Side-chain swaps in a minibinder against a VWA domain-containing protein

The target was a VWA domain-containing protein from Gammaproteobacteria.

Target sequence: MKDIKKLFRTGHKSDEKPDSDARAVSARPEIDAFLQKVAAMPPVQPGNAAGRLVFALDATGSREATWDQAMQLQADMFNSAQALGGLQVQLCYFRGVADFYASEWYLESTPLLNTMTGIRCHAGMTKIEQLLDHVKAETRQSRVHAVVYIGDCMEESLDLLCQRAGELGLLNVPLFMFQEGTDPTARRCFVEMARLSGGAYSPFDNSSAGQLRDLLKAVAVYASGGLKALQDFSKKAHPAVKLLGHQLSR

Starting binder sequence: MRRIIRRMKRLLAALREAPGRHSAEARRNMRMLRKYIAIGESYLRNGATPQQVENWWFDAVDVISDALKFLLRDAEEDEAWVRRGGKPRSRR

Here is the predicted structure of the unmutated complex.
Amino acid sequence: MKDIKKLFRTGHKSDEKPDSDARAVSARPEIDAFLQKVAAMPPVQPGNAAGRLVFALDATGSREATWDQAMQLQADMFNSAQALGGLQVQLCYFRGVADFYASEWYLESTPLLNTMTGIRCHAGMTKIEQLLDHVKAETRQSRVHAVVYIGDCMEESLDLLCQRAGELGLLNVPLFMFQEGTDPTARRCFVEMARLSGGAYSPFDNSSAGQLRDLLKAVAVYASGGLKALQDFSKKAHPAVKLLGHQLSR
Amino acid sequence: MRRIIRRMKRLLAALREAPGRHSAEARRNMRMLRKYIAIGESYLRNGATPQQVENWWFDAVDVISDALKFLLRDAEEDEAWVRRGGKPRSRR
């Protein structure tokens, strides 16, 4: 029987091991890997309109601390994109047994914050499949440049979620999967979803707002200004990364 | 466009060798793949408006997704049948 999963891939399998700069004591190895992955993504062309970002959170269970961080940090996404033509953000979340919600597209932080402030987390099941179907419908109406998903697990079939991620990859809608916690099944699924959609994966620890802030700012910069804007953003934060990126990007 | 067309052609070949290749669903998927391959190749030869390409692109992704759903389900059904001692359906 043929390996049908090869039909989801766009290229040959690589036997090359990734270069690992295993500085185990580095302050932000996961963030550095994430930024390197985003820098390797195909260019996103900035248009005359603001970039369109779907900001999606799992609002199930005991996730209120992560939700509160997102509320405090979403303004940074708008601010980081301001010089690049701005950003439109749609909030998506799911909670409880049946609730999936998608907001209007916000052009600024204040109305998004007001919406998020009224939301409470409720125990339930993940609706990641419904989120991905929603994003597909949204990008058909007007291009969605990136999706951020923040969660800790998934209850849907890995094959189904990966199929949906692959569809979004074919539509040039990258998924940026941010995992809280250590569930290995979810890690495997989220890494694969990111790969198939042409996006990126990063774990994070919600005990520090700095990690999530840096990730959200990076995706907002990418969604609004593409690869060039992200490279410039990275240069400001780390001069050594600027020199390395210049040597490697050509 | 060329990458999407190439993907559709690979799926069409896979459907022709699938265990369930004679089912009505497999035939439907093959028909849709052939249709959108032909439209895409015509657009490459003759040109197309940006709107025509965009509509084709979304339709082609749906066609690809439906074919993949069938191939995955068909392979799972064949594996389960073989696990119970059945002969692979692809042999006939």

All structures and outcomes were computed rather than measured, with each effect judged by comparing predicted interfaces.

1. The first mutant carried R7V, in binder helix 1. The arginine had no contacts to assess, because the starting design could not be placed reliably on the target. The predicted binding outlook for R7V was positive, and it became the running best. The binder now took a defined position, with V7 against target L7. A compact hydrophobic side chain probably suited that leucine better than a long, charged one.

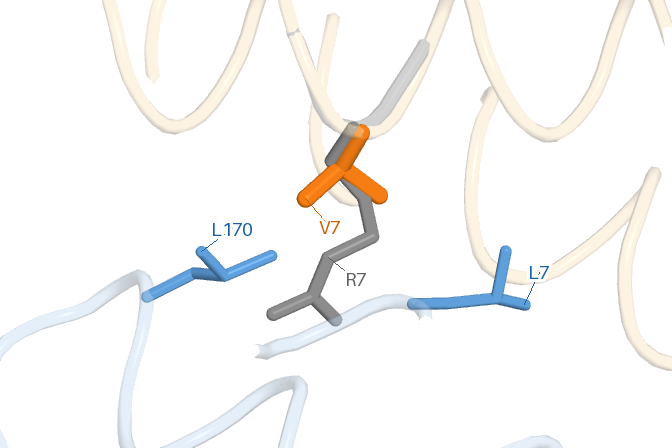
R7V near target L7 and L170, with the old binder laid onto the new pose, the old side chain gray, the new one orange and target residues blue. In every panel, a dashed line is a polar contact in that particular model; only those that persist from model to model count as bonds in the text.

2. W57Y changed a tryptophan in binder helix 3 that hydrogen-bonded to the backbone of target L170. For this swap, the model expected binding to fall, so W57 stayed. The mutant had no dependable placement on the target. Tyrosine can also donate a hydrogen bond, but its different shape may have put the donor in an unsuitable spot.

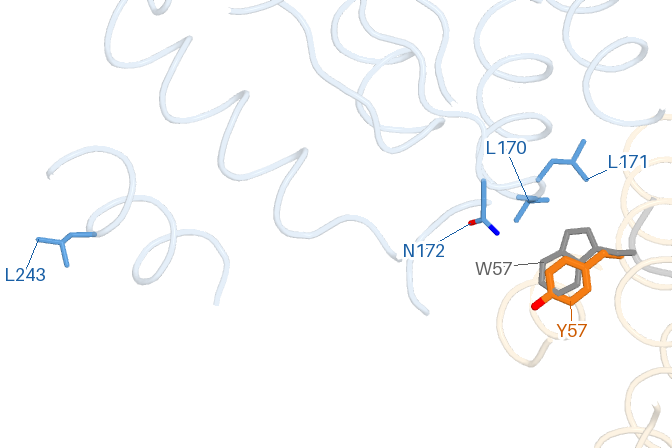
W57Y with target L170, L171, N172 and L243.

3. L68G removed a helix 3 side chain that rested against target I4, F8 and Q163. The variant was predicted to gain affinity, and the swap was carried forward. G68 only grazed target I4 and Q163, but binder V7 now reached target F8 and L170, and binder I64 also met F8. Binder R3 and R10 lost their hydrogen bonds to the backbone of target F8 and K6, respectively. Although glycine usually costs helix stability, removing bulk here may have let the neighboring hydrophobic residues settle closer to the target.

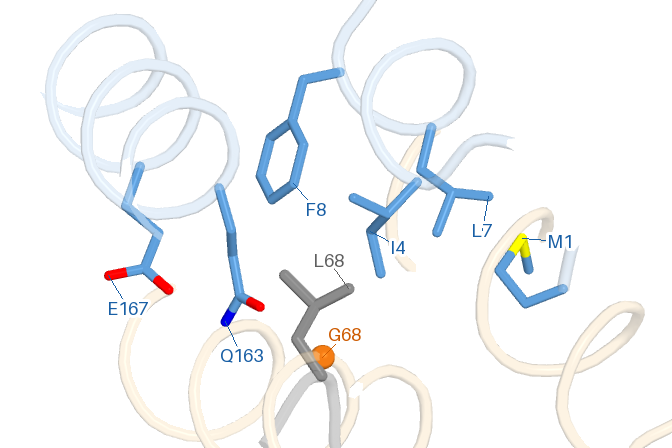
L68G with target M1, I4, L7, F8, Q163 and E167.

4. R3K exchanged a helix 1 arginine that lay against target L170. With R3K, the modelled binder held the target about as firmly, and the running best was unchanged. K3 kept the contact with L170 and added target T10. The two long, positive side chains seemed largely interchangeable here.

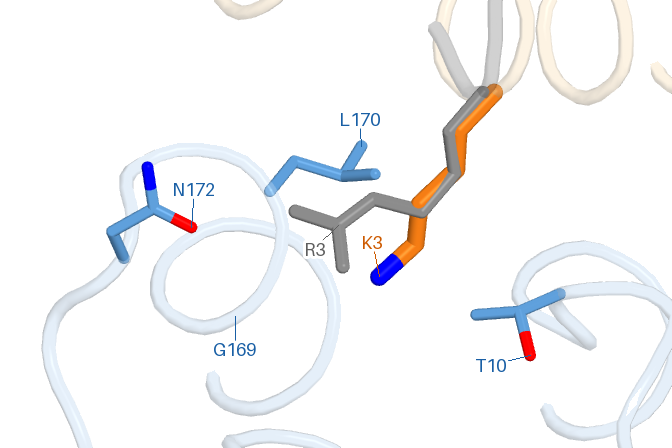
R3K with target T10, G169, L170 and N172.

5. S65Y replaced a helix 3 serine that hydrogen-bonded to target E167 and, through its own backbone, to target Q163. The computed binding outlook was strongly negative, and S65 was retained. The model could no longer settle on a bound arrangement. Tyrosine keeps a hydroxyl but carries it on a large ring, which probably could not fit where serine had.

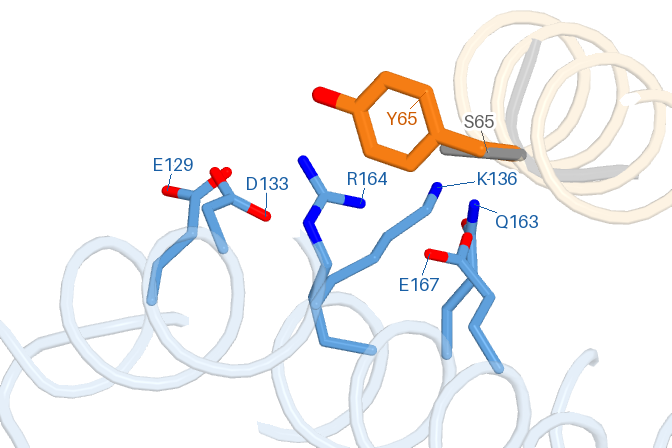
S65Y laid onto the earlier pose, near target K136, Q163, R164 and E167.

6. V7M lengthened the helix 1 residue that sat against target F8 and L170. The model expected binding to fall sharply, so valine stayed. No convincing complex emerged. Since both arginine and methionine fared worse than valine, this site seemed to need a short side chain, and hydrophobicity alone was apparently not enough.

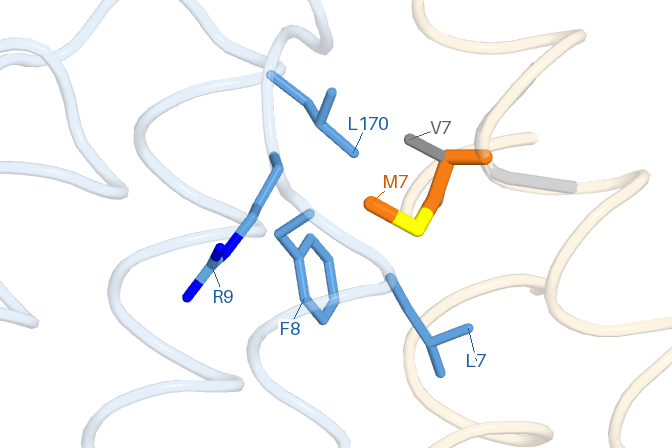
V7M laid onto the earlier pose, near target L7, F8, R9 and L170.

7. A14F+S65L altered two helices at once. In helix 1, A14 touched target M1, while in helix 3, S65 hydrogen-bonded to target Q163 and E167. The variant was predicted to lose much of its affinity, and neither swap was kept. Its position on the target became uncertain. Leucine could not supply serine's side-chain hydrogen bond, and phenylalanine may have crowded M1, but the two effects could not be separated.

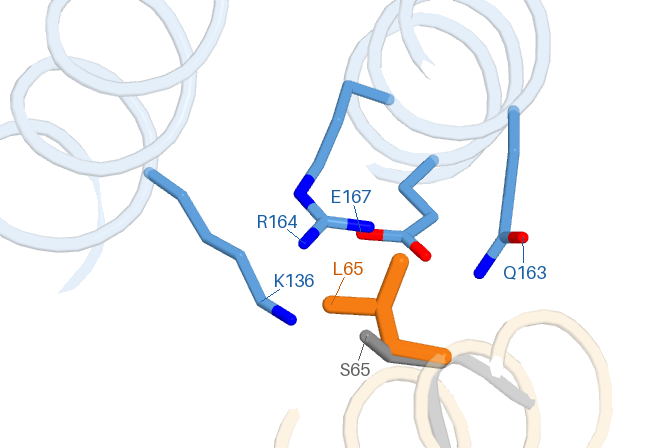
S65L laid onto the earlier pose, near target K136, Q163, R164 and E167.

8. F58G removed a helix 3 aromatic ring that lay across target T139, R140 and L171. With F58G, the binder was predicted to hold the target far less firmly, so F58 remained. The mutant lacked a well-defined binding mode. The ring probably supplied packing that its neighbors could not replace, and glycine may also have loosened the helix.

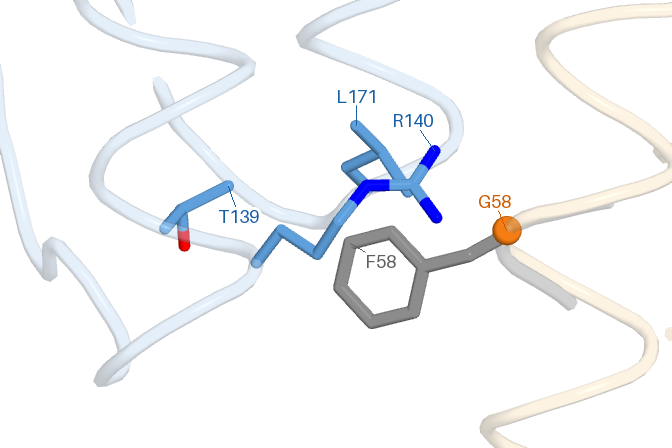
F58G laid onto the earlier pose, near target T139, R140 and L171.

9. R3N+L72I changed R3 in helix 1, which contacted target L170, and L72 in helix 3, which contacted target I4, D159, L160 and Q163. The predicted binding outlook was positive, and both swaps entered the running best. N3 lightly brushed target R9, T10 and L170, while I72 rested on D159 and Q163. These sparser contacts did not explain the gain, and neither swap could be credited alone.

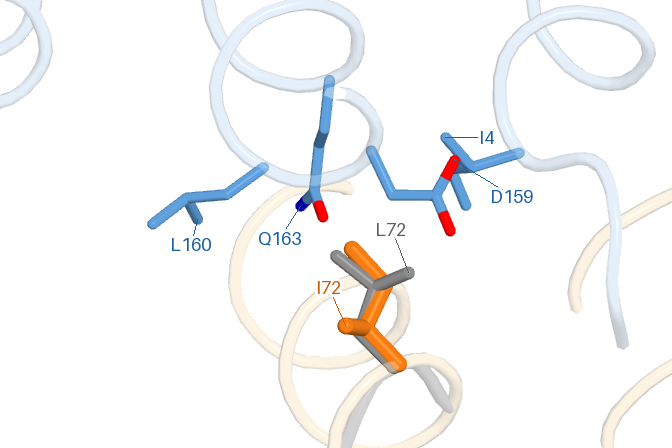
L72I with the old binder laid onto the new pose, near target I4, D159, L160 and Q163.

10. R2K+I72L changed a helix 1 arginine with no lasting target contact and restored leucine at position 72, where isoleucine touched target D159 and Q163. The model expected binding to fall, and the pair was dropped. Binder K2 likewise found no steady partner, L72 added target I4, and binder I64 gained target L170. The added contacts did not account for the decline. Together with the previous mutant, this suggested a preference for isoleucine at position 72, although neither comparison isolated it.

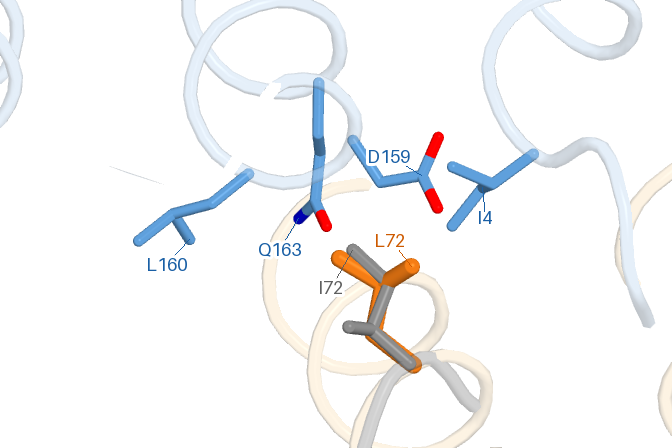
I72L with target I4, D159, L160 and Q163.

11. R2N+S65N replaced the same unengaged arginine along with the serine bonded to target Q163 and E167. The variant was predicted to lose a great deal of affinity, leaving the running best in place. It could not be positioned with any certainty. S65N was the likelier cause, given that binder R2 had no steady contact to lose. Even a modestly larger polar residue may have been unable to match serine's geometry.

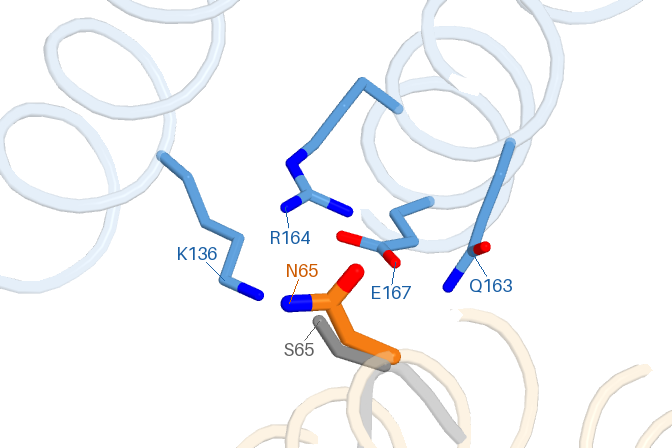
S65N laid onto the earlier pose, near target K136, Q163, R164 and E167.

12. I4T put a smaller, more polar residue in binder helix 1, where isoleucine leaned on target L170. With I4T, the modelled binder held the target about as firmly, and the swap was not adopted. T4 only skimmed L170, while binder R10 gained a hydrogen bond to the backbone of target L7. That bond may have offset the lighter packing, or the packing may have mattered little.

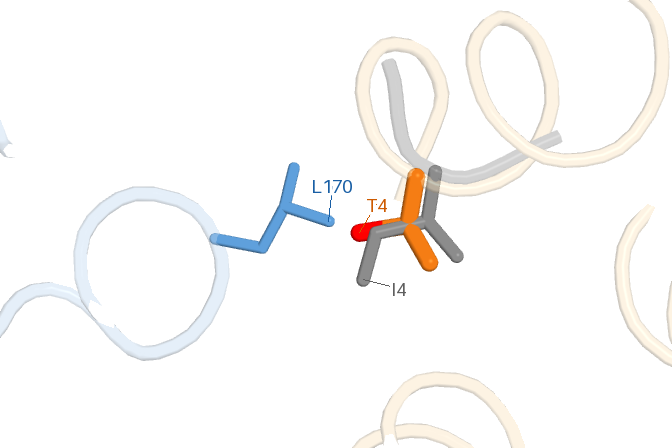
Binder swap I4T with target L170.

13. L11W+S65K enlarged both L11 in helix 1, which touched target L7, and S65, the partner of target Q163 and E167. The computed binding outlook was strongly negative, and both swaps were discarded. No reliable complex was found. Lysine might in principle have paired with E167, but it was long and faced a region that also held the positive target residues K136 and R164. Crowding by tryptophan could equally have contributed.

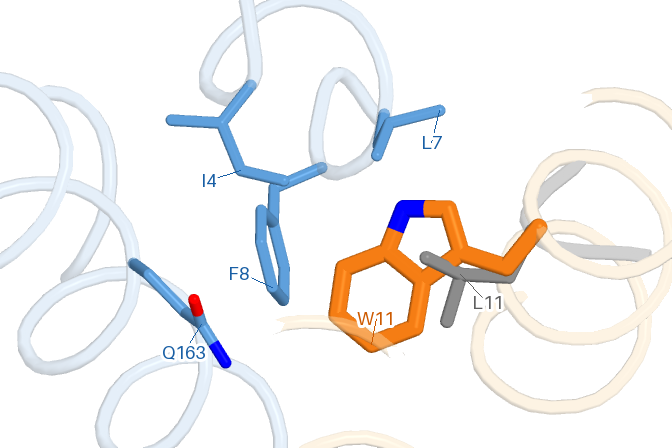
L11W laid onto the earlier pose, near target I4, L7, F8 and Q163.

14. K69D reversed the charge of a helix 3 lysine that sat close to target R164. The model expected binding to rise substantially, and this mutant became the running best. D69 formed a salt bridge with R164, and the backbone hydrogen bond to target Q163 passed from binder S65 to I64. Turning repulsion into attraction probably outweighed the cost of placing aspartate near the negative target residue E167.

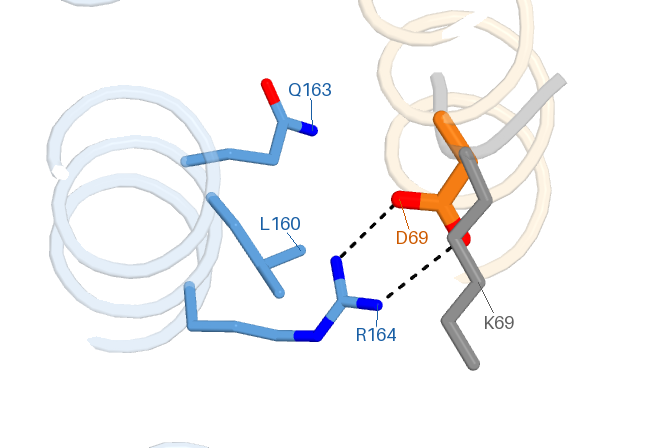
K69D with target L160, Q163 and R164.

15. A75W enlarged a helix 3 alanine that made only glancing contact with target M1. The variant was predicted to keep roughly the affinity of the running best, so alanine stayed. W75 lay against target K2, D3 and I4. This spot by the target's N-terminus seemed to have room for bulk, though the new contacts brought no clear benefit.

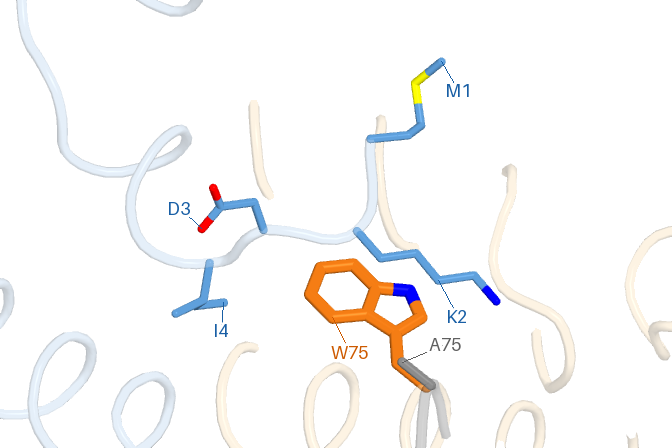
A75W with target M1, K2, D3 and I4.

The best design overall was mutant 14, which carried R3N+R7V+L68G+K69D+L72I and ranked far above the start in predicted binding.

Final binder sequence: MRNIIRVMKRLLAALREAPGRHSAEARRNMRMLRKYIAIGESYLRNGATPQQVENWWFDAVDVISDAGDFLIRDAEEDEAWVRRGGKPRSRR

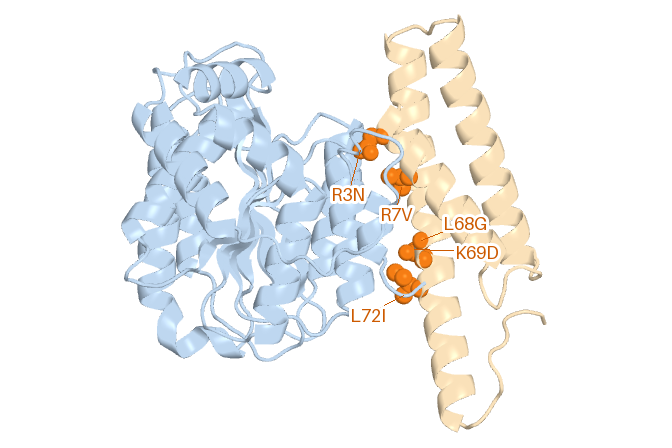
The whole final complex, with the target pale blue, the binder pale orange and side chains that differ from the start as orange spheres.

The predictions favored a binder that met this target with helices 1 and 3. On helix 1, they favored a compact hydrophobic residue at position 7, where valine fitted against target F8 and L170. Binder L11 and A14 packed against target L7 and M1, and binder R10 hydrogen-bonded to target H12 and the backbone of K6 and R9.

On helix 3, they favored tryptophan at 57 for its bond to the target L170 backbone, and phenylalanine at 58 against target T139, R140 and L171. Serine was preferred at 65, where it finally bonded to target K136 and E167, along with glycine over leucine at 68 and an acidic residue at 69 facing target R164. Isoleucine at 72 was favored in combination with asparagine at 3. Binder D59 and D62 formed salt bridges with target R140, and binder V61 and I64 added hydrophobic packing, though none of these was varied.

The predictions argued against long side chains at binder position 7, tyrosine at 57, loss of the ring at 58 and a positive charge at 69. Every mutant that enlarged S65 fared far worse, although only tyrosine was tested alone. Large aromatics at 11 and 14 remained uncertain because each came with an S65 swap. Extra contact was not in itself a reason to keep a swap, as the predictions appeared to favor side chains whose size and charge matched the site.